Researcher: The target is a WYL domain-containing protein from Paenibacillaceae: MSKKKIAEQLGKQEESINLVVELGPKAIAQFKKYHPLKMTISYTNPYQTTAILKTFLNVHHPDELTEITNWLLFLGADIKVREIPKEVVEELQDRVEVLGNK

The starting binder is a nanobody: QVQLQESGGGLVAAGGSLRLSCAASGNISSILAMGWYRQAPGKERELVASINLAGRTNYADSVKGRFTISRDNAKNTVYLAMASLKPEDTAVYYCAAATYFTLADLGSLLGNFDYWGQGTQVTVSS

Modeller: All structures and binding effects here come from computation, not measurement.

Researcher: Numbering sequentially along each chain, the first round changes the binder's R to H at position 56, T to W at 99 and L to T at 109. What happens?

Modeller: The variant is predicted to bind far worse, with no reliable pose. Originally, R56 forms salt bridges with target D94 and E97, both R56 and L109 rest against target Q93, and T99 grazes target V81 and R82. No single substitution can be blamed. The starting design remains the parent, the best so far.

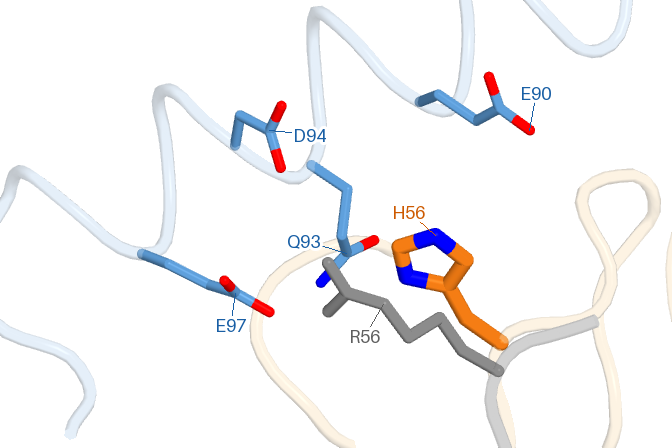
R to H at position 56, old side chain gray and new orange, with target Q93, D94 and E97 in blue. Here and below, any dashes link polar atoms that lie close in one sampled model; only those that persist from model to model count as bonds in the text.

Researcher: What about Y to E at position 100, L to Y at 103 and L to F at 106?

Modeller: Predicted binding is far worse, and the placement uncertain. In the parent, Y100 lies against target K80 and R82, L103 against target L72, L73, G76 and I79, and L106 against target V96. Aromatic rings may crowd that largely hydrophobic patch.

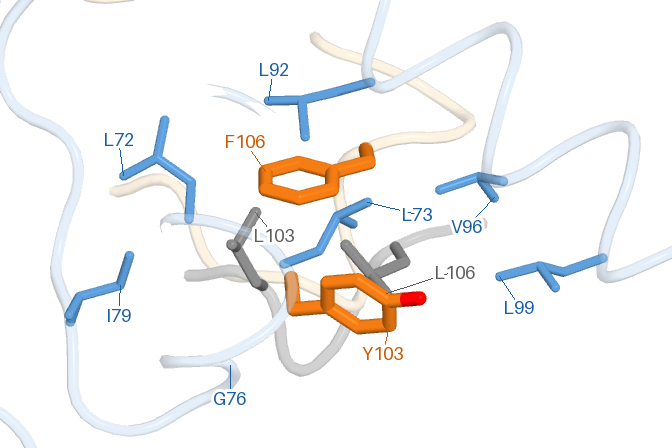
L to Y at position 103 and L to F at 106, with target L72, L73, I79 and V96.

Researcher: And L to A at position 53 alone?

Modeller: That is predicted to bind worse. L53 contacts target I84 and K86, which alanine is probably too short to reach, though no dependable pose confirms this.

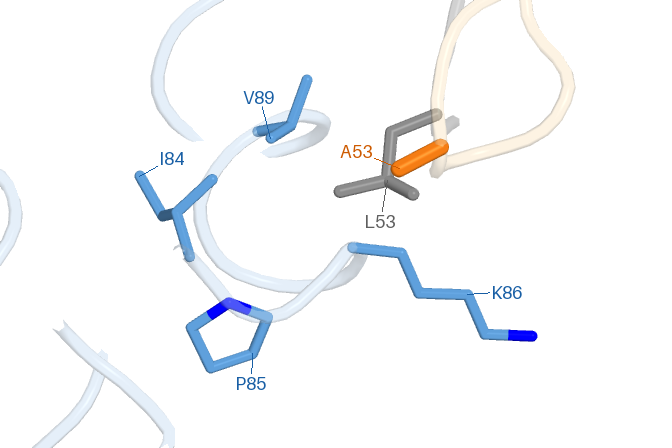
L to A at position 53, with target I84 and K86.

Researcher: Y to L at position 100, L to Y at 103 and G to A at 107?

Modeller: This combination is predicted to bind far worse. It removes the ring lying on target K80 and R82, enlarges a hydrophobic contact residue, and adds a methyl where G107 skims target V96. Without a settled pose, the cause stays open.

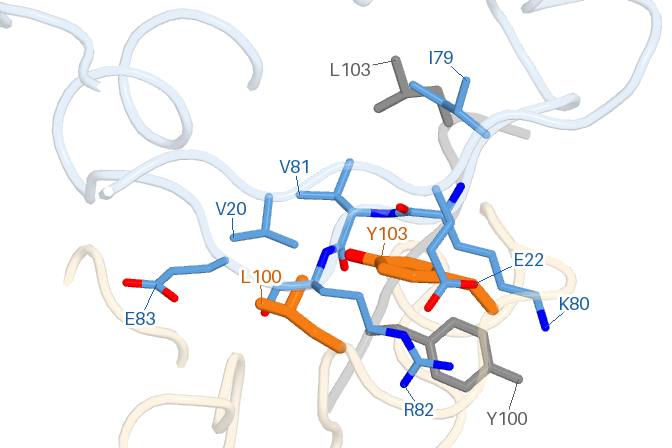
Y to L at position 100 and L to Y at 103, overlaid on the parent's pose, with target I79, K80 and R82.

Researcher: Y to I at position 100, F to T at 101 and L to M at 109?

Modeller: Far worse binding is predicted, with no clear placement. The parent's F101 makes a backbone-to-backbone hydrogen bond with target V81 and presses against V81 and I84. Threonine could keep that bond but offers much less hydrophobic surface, one possible contributor.

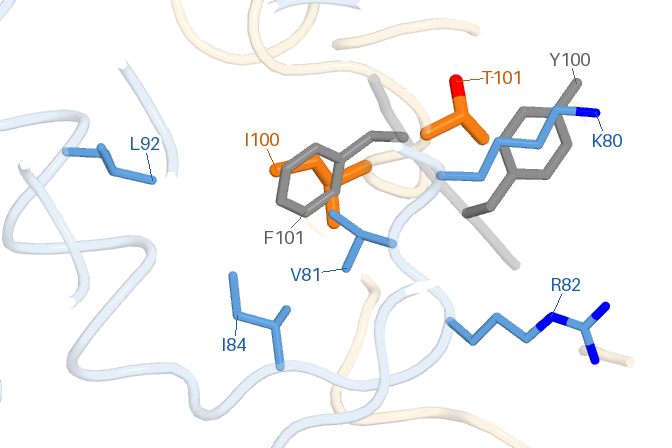
Y to I at position 100 and F to T at 101, with target K80, V81, R82 and I84.

Researcher: How does L to I at position 32 fare?

Modeller: It is predicted to bind worse. L32 leans on target R82, and branching nearer the backbone may spoil that fit, although the variant's pose is uncertain.

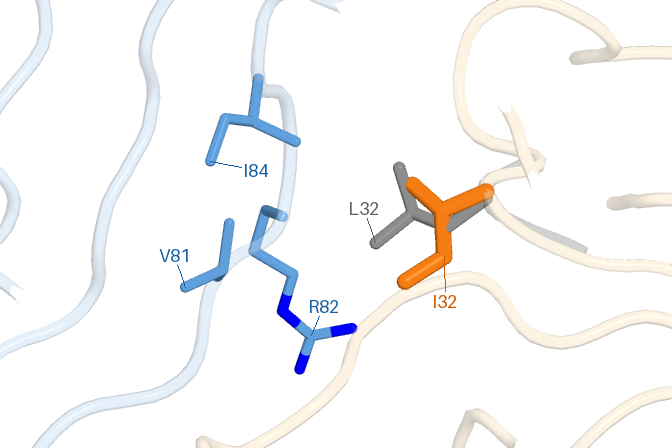
L to I at position 32, with target R82.

Researcher: G to D at position 55 with L to D at 106?

Modeller: The pair is predicted to bind far better and becomes the parent. Neither aspartate holds a steady contact, but the binder shifts. L53 and L109 gain target V89, while L53 loses target I84, A54 loses target E90, and R56 loses its bridge to target E97. The benefit may come from repositioning, and neither substitution can take sole credit.

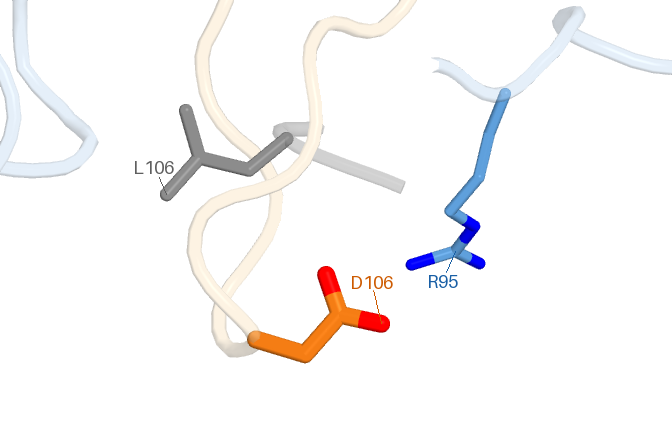
L to D at position 106, the old binder overlaid on the new pose, with target R95.

Researcher: F to Y at position 113?

Modeller: Binding is predicted to be better, so it carries forward. Neither ring steadily touches the target, yet the binder's N52 gains a hydrogen bond to target Q93, and R56 regains target E97. That suggests an indirect effect, perhaps through loop shape.

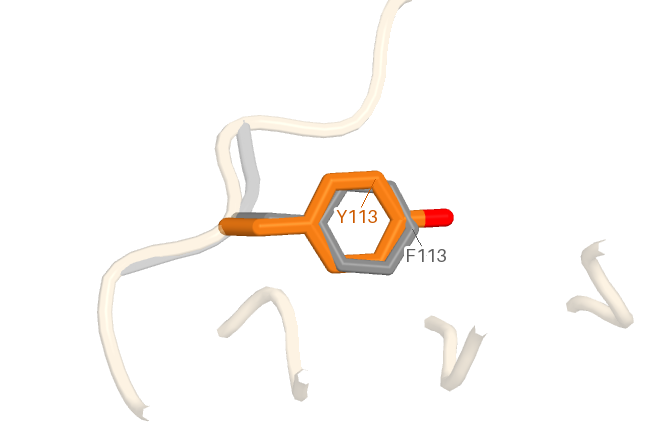
F to Y at position 113, the old binder overlaid on the new pose, with no target residue near enough to draw.

Researcher: L to T at position 53 and G to S at 107?

Modeller: Together they are predicted to bind far worse. Threonine only brushes target K86 and V89, where leucine sat against K86, and serine loses glycine's faint contacts. L103 also leaves target I79, and L109 leaves target V89. New contacts by F101 and L103 apparently fail to compensate.

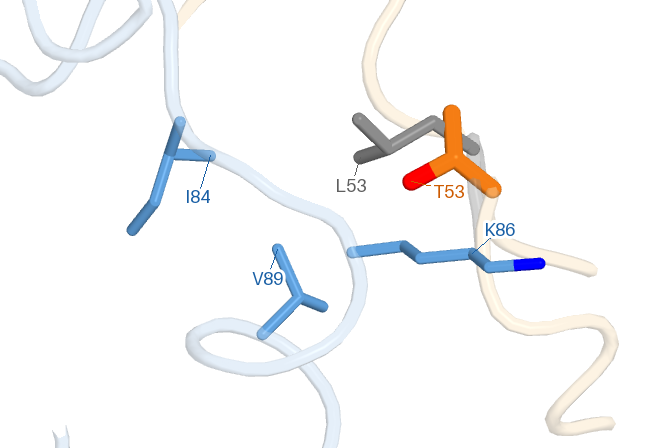
L to T at position 53, with target I84, K86 and V89.

Researcher: D to S at position 105?

Modeller: Predicted binding is about the same, and the parent stays. Neither side chain consistently meets the target, which may explain the tolerance.

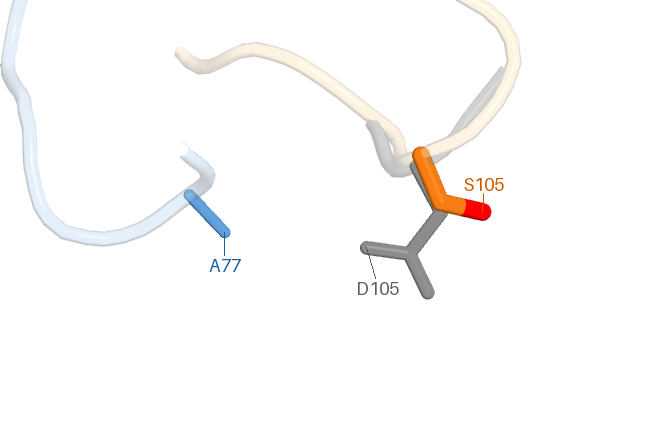
D to S at position 105, with target A77.

Researcher: L to N at position 103 with D to L at 106?

Modeller: This round's variant is predicted to bind far worse. L103 covers target L72, L73 and I79; asparagine gives up both leucines and hydrogen-bonds to target G76's backbone. L106 reaches target L92, but F101 loses target I84 and L109 loses target V89. A polar bond seems a poor trade for that hydrophobic burial, though either substitution could be responsible.

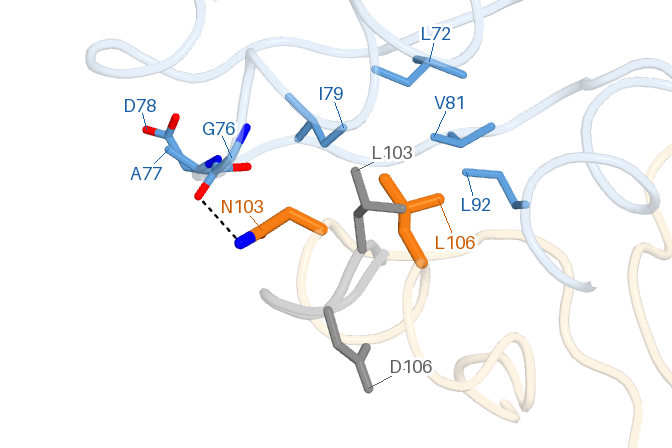
L to N at position 103 and D to L at 106, with target L72, G76, I79 and L92.

Researcher: L to D at position 32, T to D at 99 and G to W at 107?

Modeller: They are predicted to bind far worse, leaving no trustworthy pose. In the parent, L32 rests on target R82 and T99 hydrogen-bonds to it. Complementary charge may not replace that fit, and tryptophan may be too bulky near target L73 and V96.

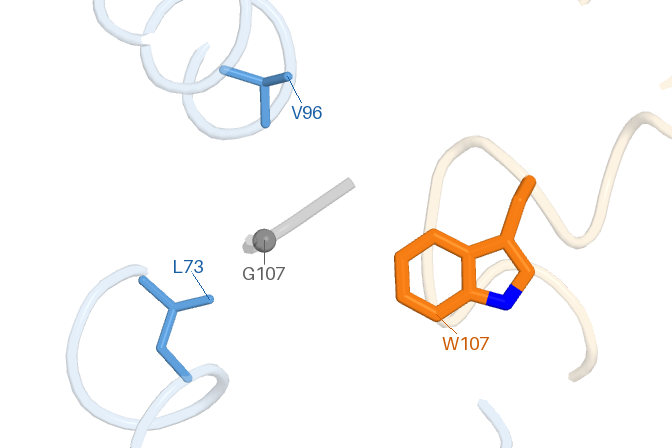
G to W at position 107, overlaid on the parent's pose, with target L73 and V96.

Researcher: S to G at position 108?

Modeller: Worse binding is predicted. Serine sits against target V96, whereas glycine only grazes target R95 and V96, and the pose moves. Lost contact or a looser loop could account for it.

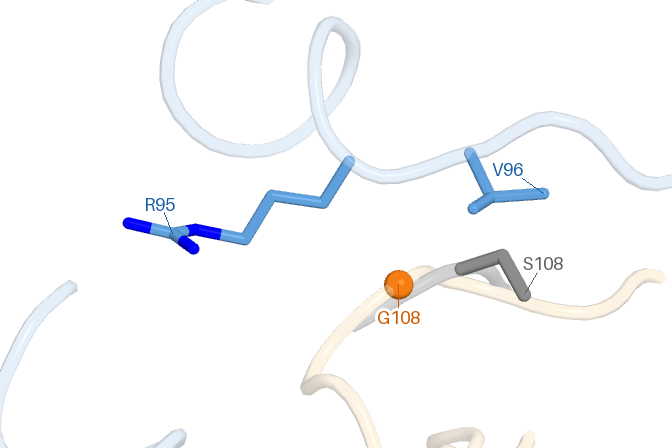
S to G at position 108, with target R95 and V96.

Researcher: L to E at position 53 and R to K at 56?

Modeller: That design is predicted to bind far worse and cannot be placed reliably. Glutamate might pair with target K86 but sacrifices leucine's nonpolar surface, while lysine may not reproduce arginine's contacts with target Q93, D94 and E97.

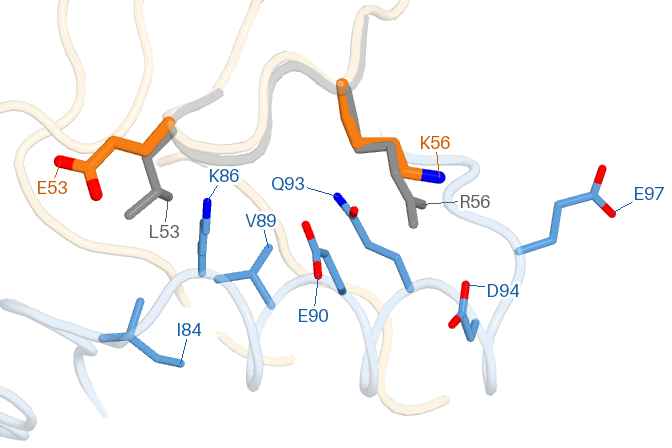
L to E at position 53 and R to K at 56, with target K86, Q93, D94 and E97.

Researcher: R to P at position 56, D to Y at 106 and G to D at 107?

Modeller: The prediction is far worse binding. Proline loses the salt bridges, tyrosine settles on target V96, and aspartate finds no steady partner. Despite gains elsewhere, L53, L103 and L109 lose target K86, I79 and V89 respectively, suggesting a broadly disturbed interface.

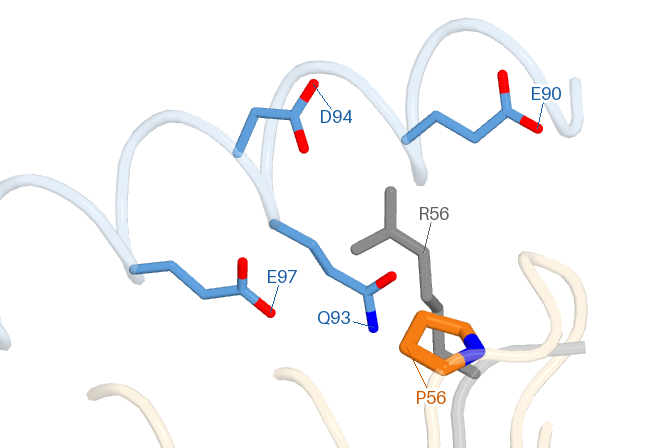
R to P at position 56, with target Q93, D94 and E97.

Researcher: I to V at position 28, R to I at 56 and G to P at 111?

Modeller: This variant is predicted to bind better and becomes the parent. I56 keeps contact with target Q93, although the salt bridges and N52's hydrogen bond disappear, so those appear dispensable. Positions 28 and 111 have no steady contact before or after. Proline might stiffen the loop, but the contacts don't explain the gain.

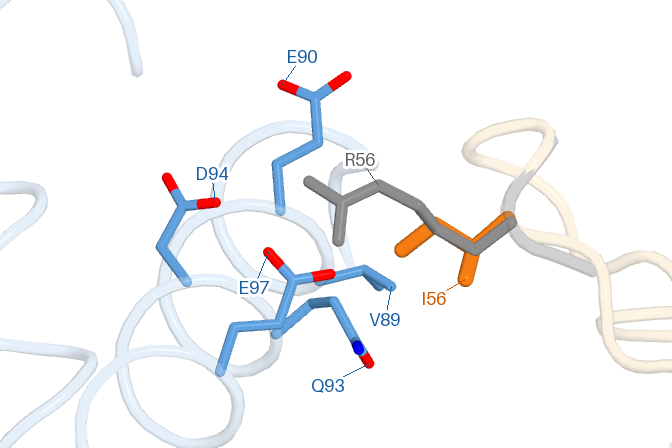
R to I at position 56, with target Q93, D94 and E97.

Researcher: L to V at position 109?

Modeller: It is predicted to bind far worse. Leucine spans target V89 and L92, while valine keeps only L92. F101 picks up target V89 and L103 target L72, but leucine's reach seems to matter more.

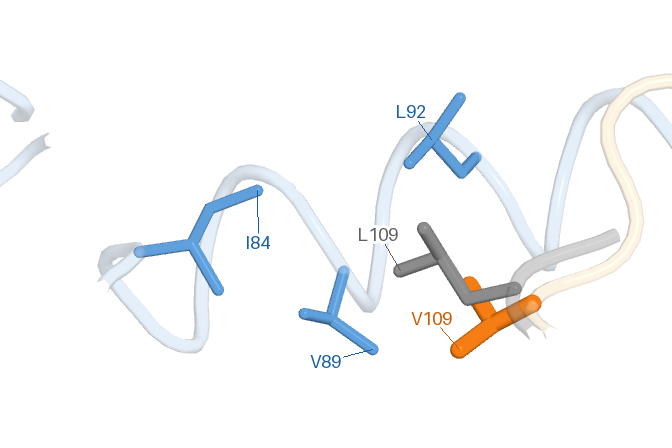
L to V at position 109, with target V89 and L92.

Researcher: L to M at position 53?

Modeller: Predicted binding is essentially unchanged, so leucine stays. Methionine keeps target I84 and adds K86 and V89. Either long nonpolar side chain seems adequate, and extra contacts need not help.

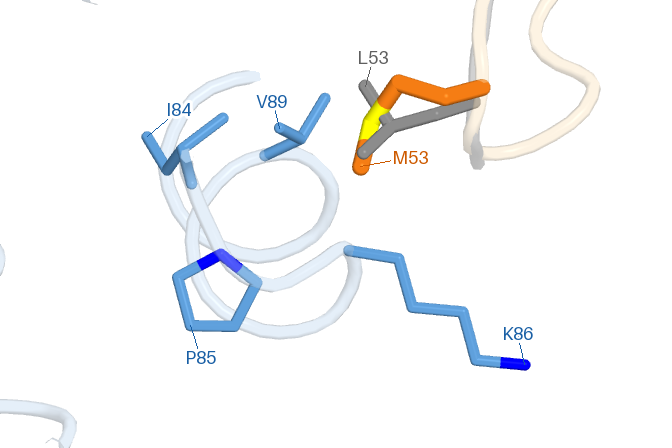
L to M at position 53, with target I84, K86 and V89.

Researcher: Y to R at position 100, F to I at 101 and S to V at 108?

Modeller: These are predicted to bind far worse, with the pose unresolved. S108 only skims target V96 in this parent, whereas the two rings cover target K80, V81, R82 and I84. Removing them plausibly costs packing, and arginine brings positive charge beside basic residues.

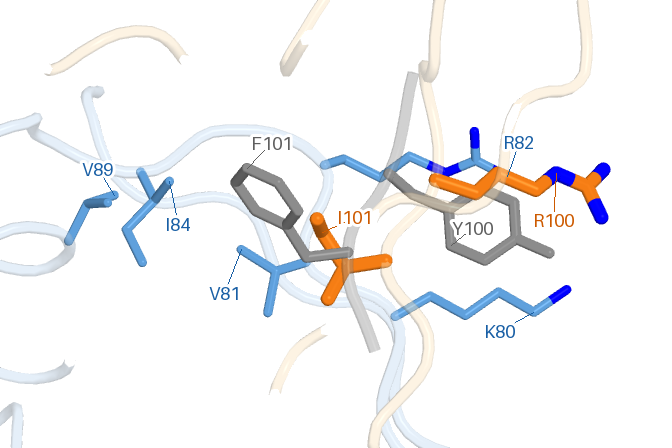
Y to R at position 100 and F to I at 101, overlaid on the parent's pose, with target K80, V81, R82 and I84.

Researcher: Which design is best overall?

Modeller: The one carrying V28, D55, I56, D106, P111 and Y113. It has a confidently modelled interface and is predicted to bind far better than the start: QVQLQESGGGLVAAGGSLRLSCAASGNVSSILAMGWYRQAPGKERELVASINLADITNYADSVKGRFTISRDNAKNTVYLAMASLKPEDTAVYYCAAATYFTLADDGSLLPNYDYWGQGTQVTVSS

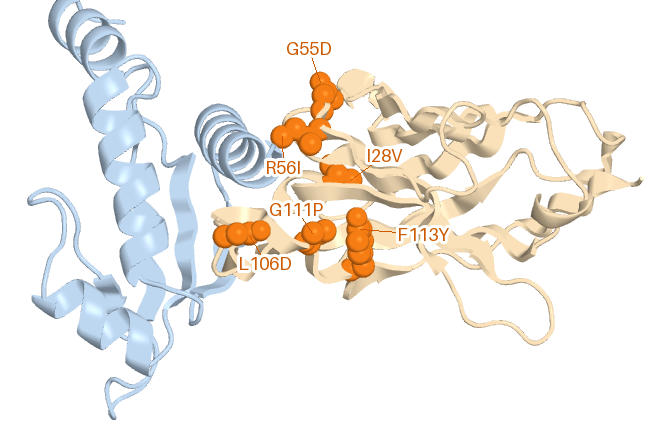
The final complex, target pale blue and binder pale orange, with side chains that differ from the start as orange spheres.

Researcher: What does this target want from a binder?

Modeller: The predictions favor nonpolar packing across its strand and neighboring helices. Along the strand, they favor L32 and a hydrogen-bonding T99 at target R82, Y100 over target K80 and R82, and F101 against target V81 and I84, with its backbone bonded to V81. L103 suits target L73 and I79. Positions 99, 100, 101 and 103 change only in combinations, so their individual needs are less certain.

Single substitutions support leucine or methionine at 53 near target I84, leucine at 109 across target V89 and L92, and serine over glycine at 108. A54 meets target K86 and V89, and position 56 can meet target Q93 without a charge. The predictions discourage shortening 53 or 109, isoleucine at 32 and, more tentatively, removing the rings at 100 and 101, placing polar or aromatic residues at 103, or enlarging G107.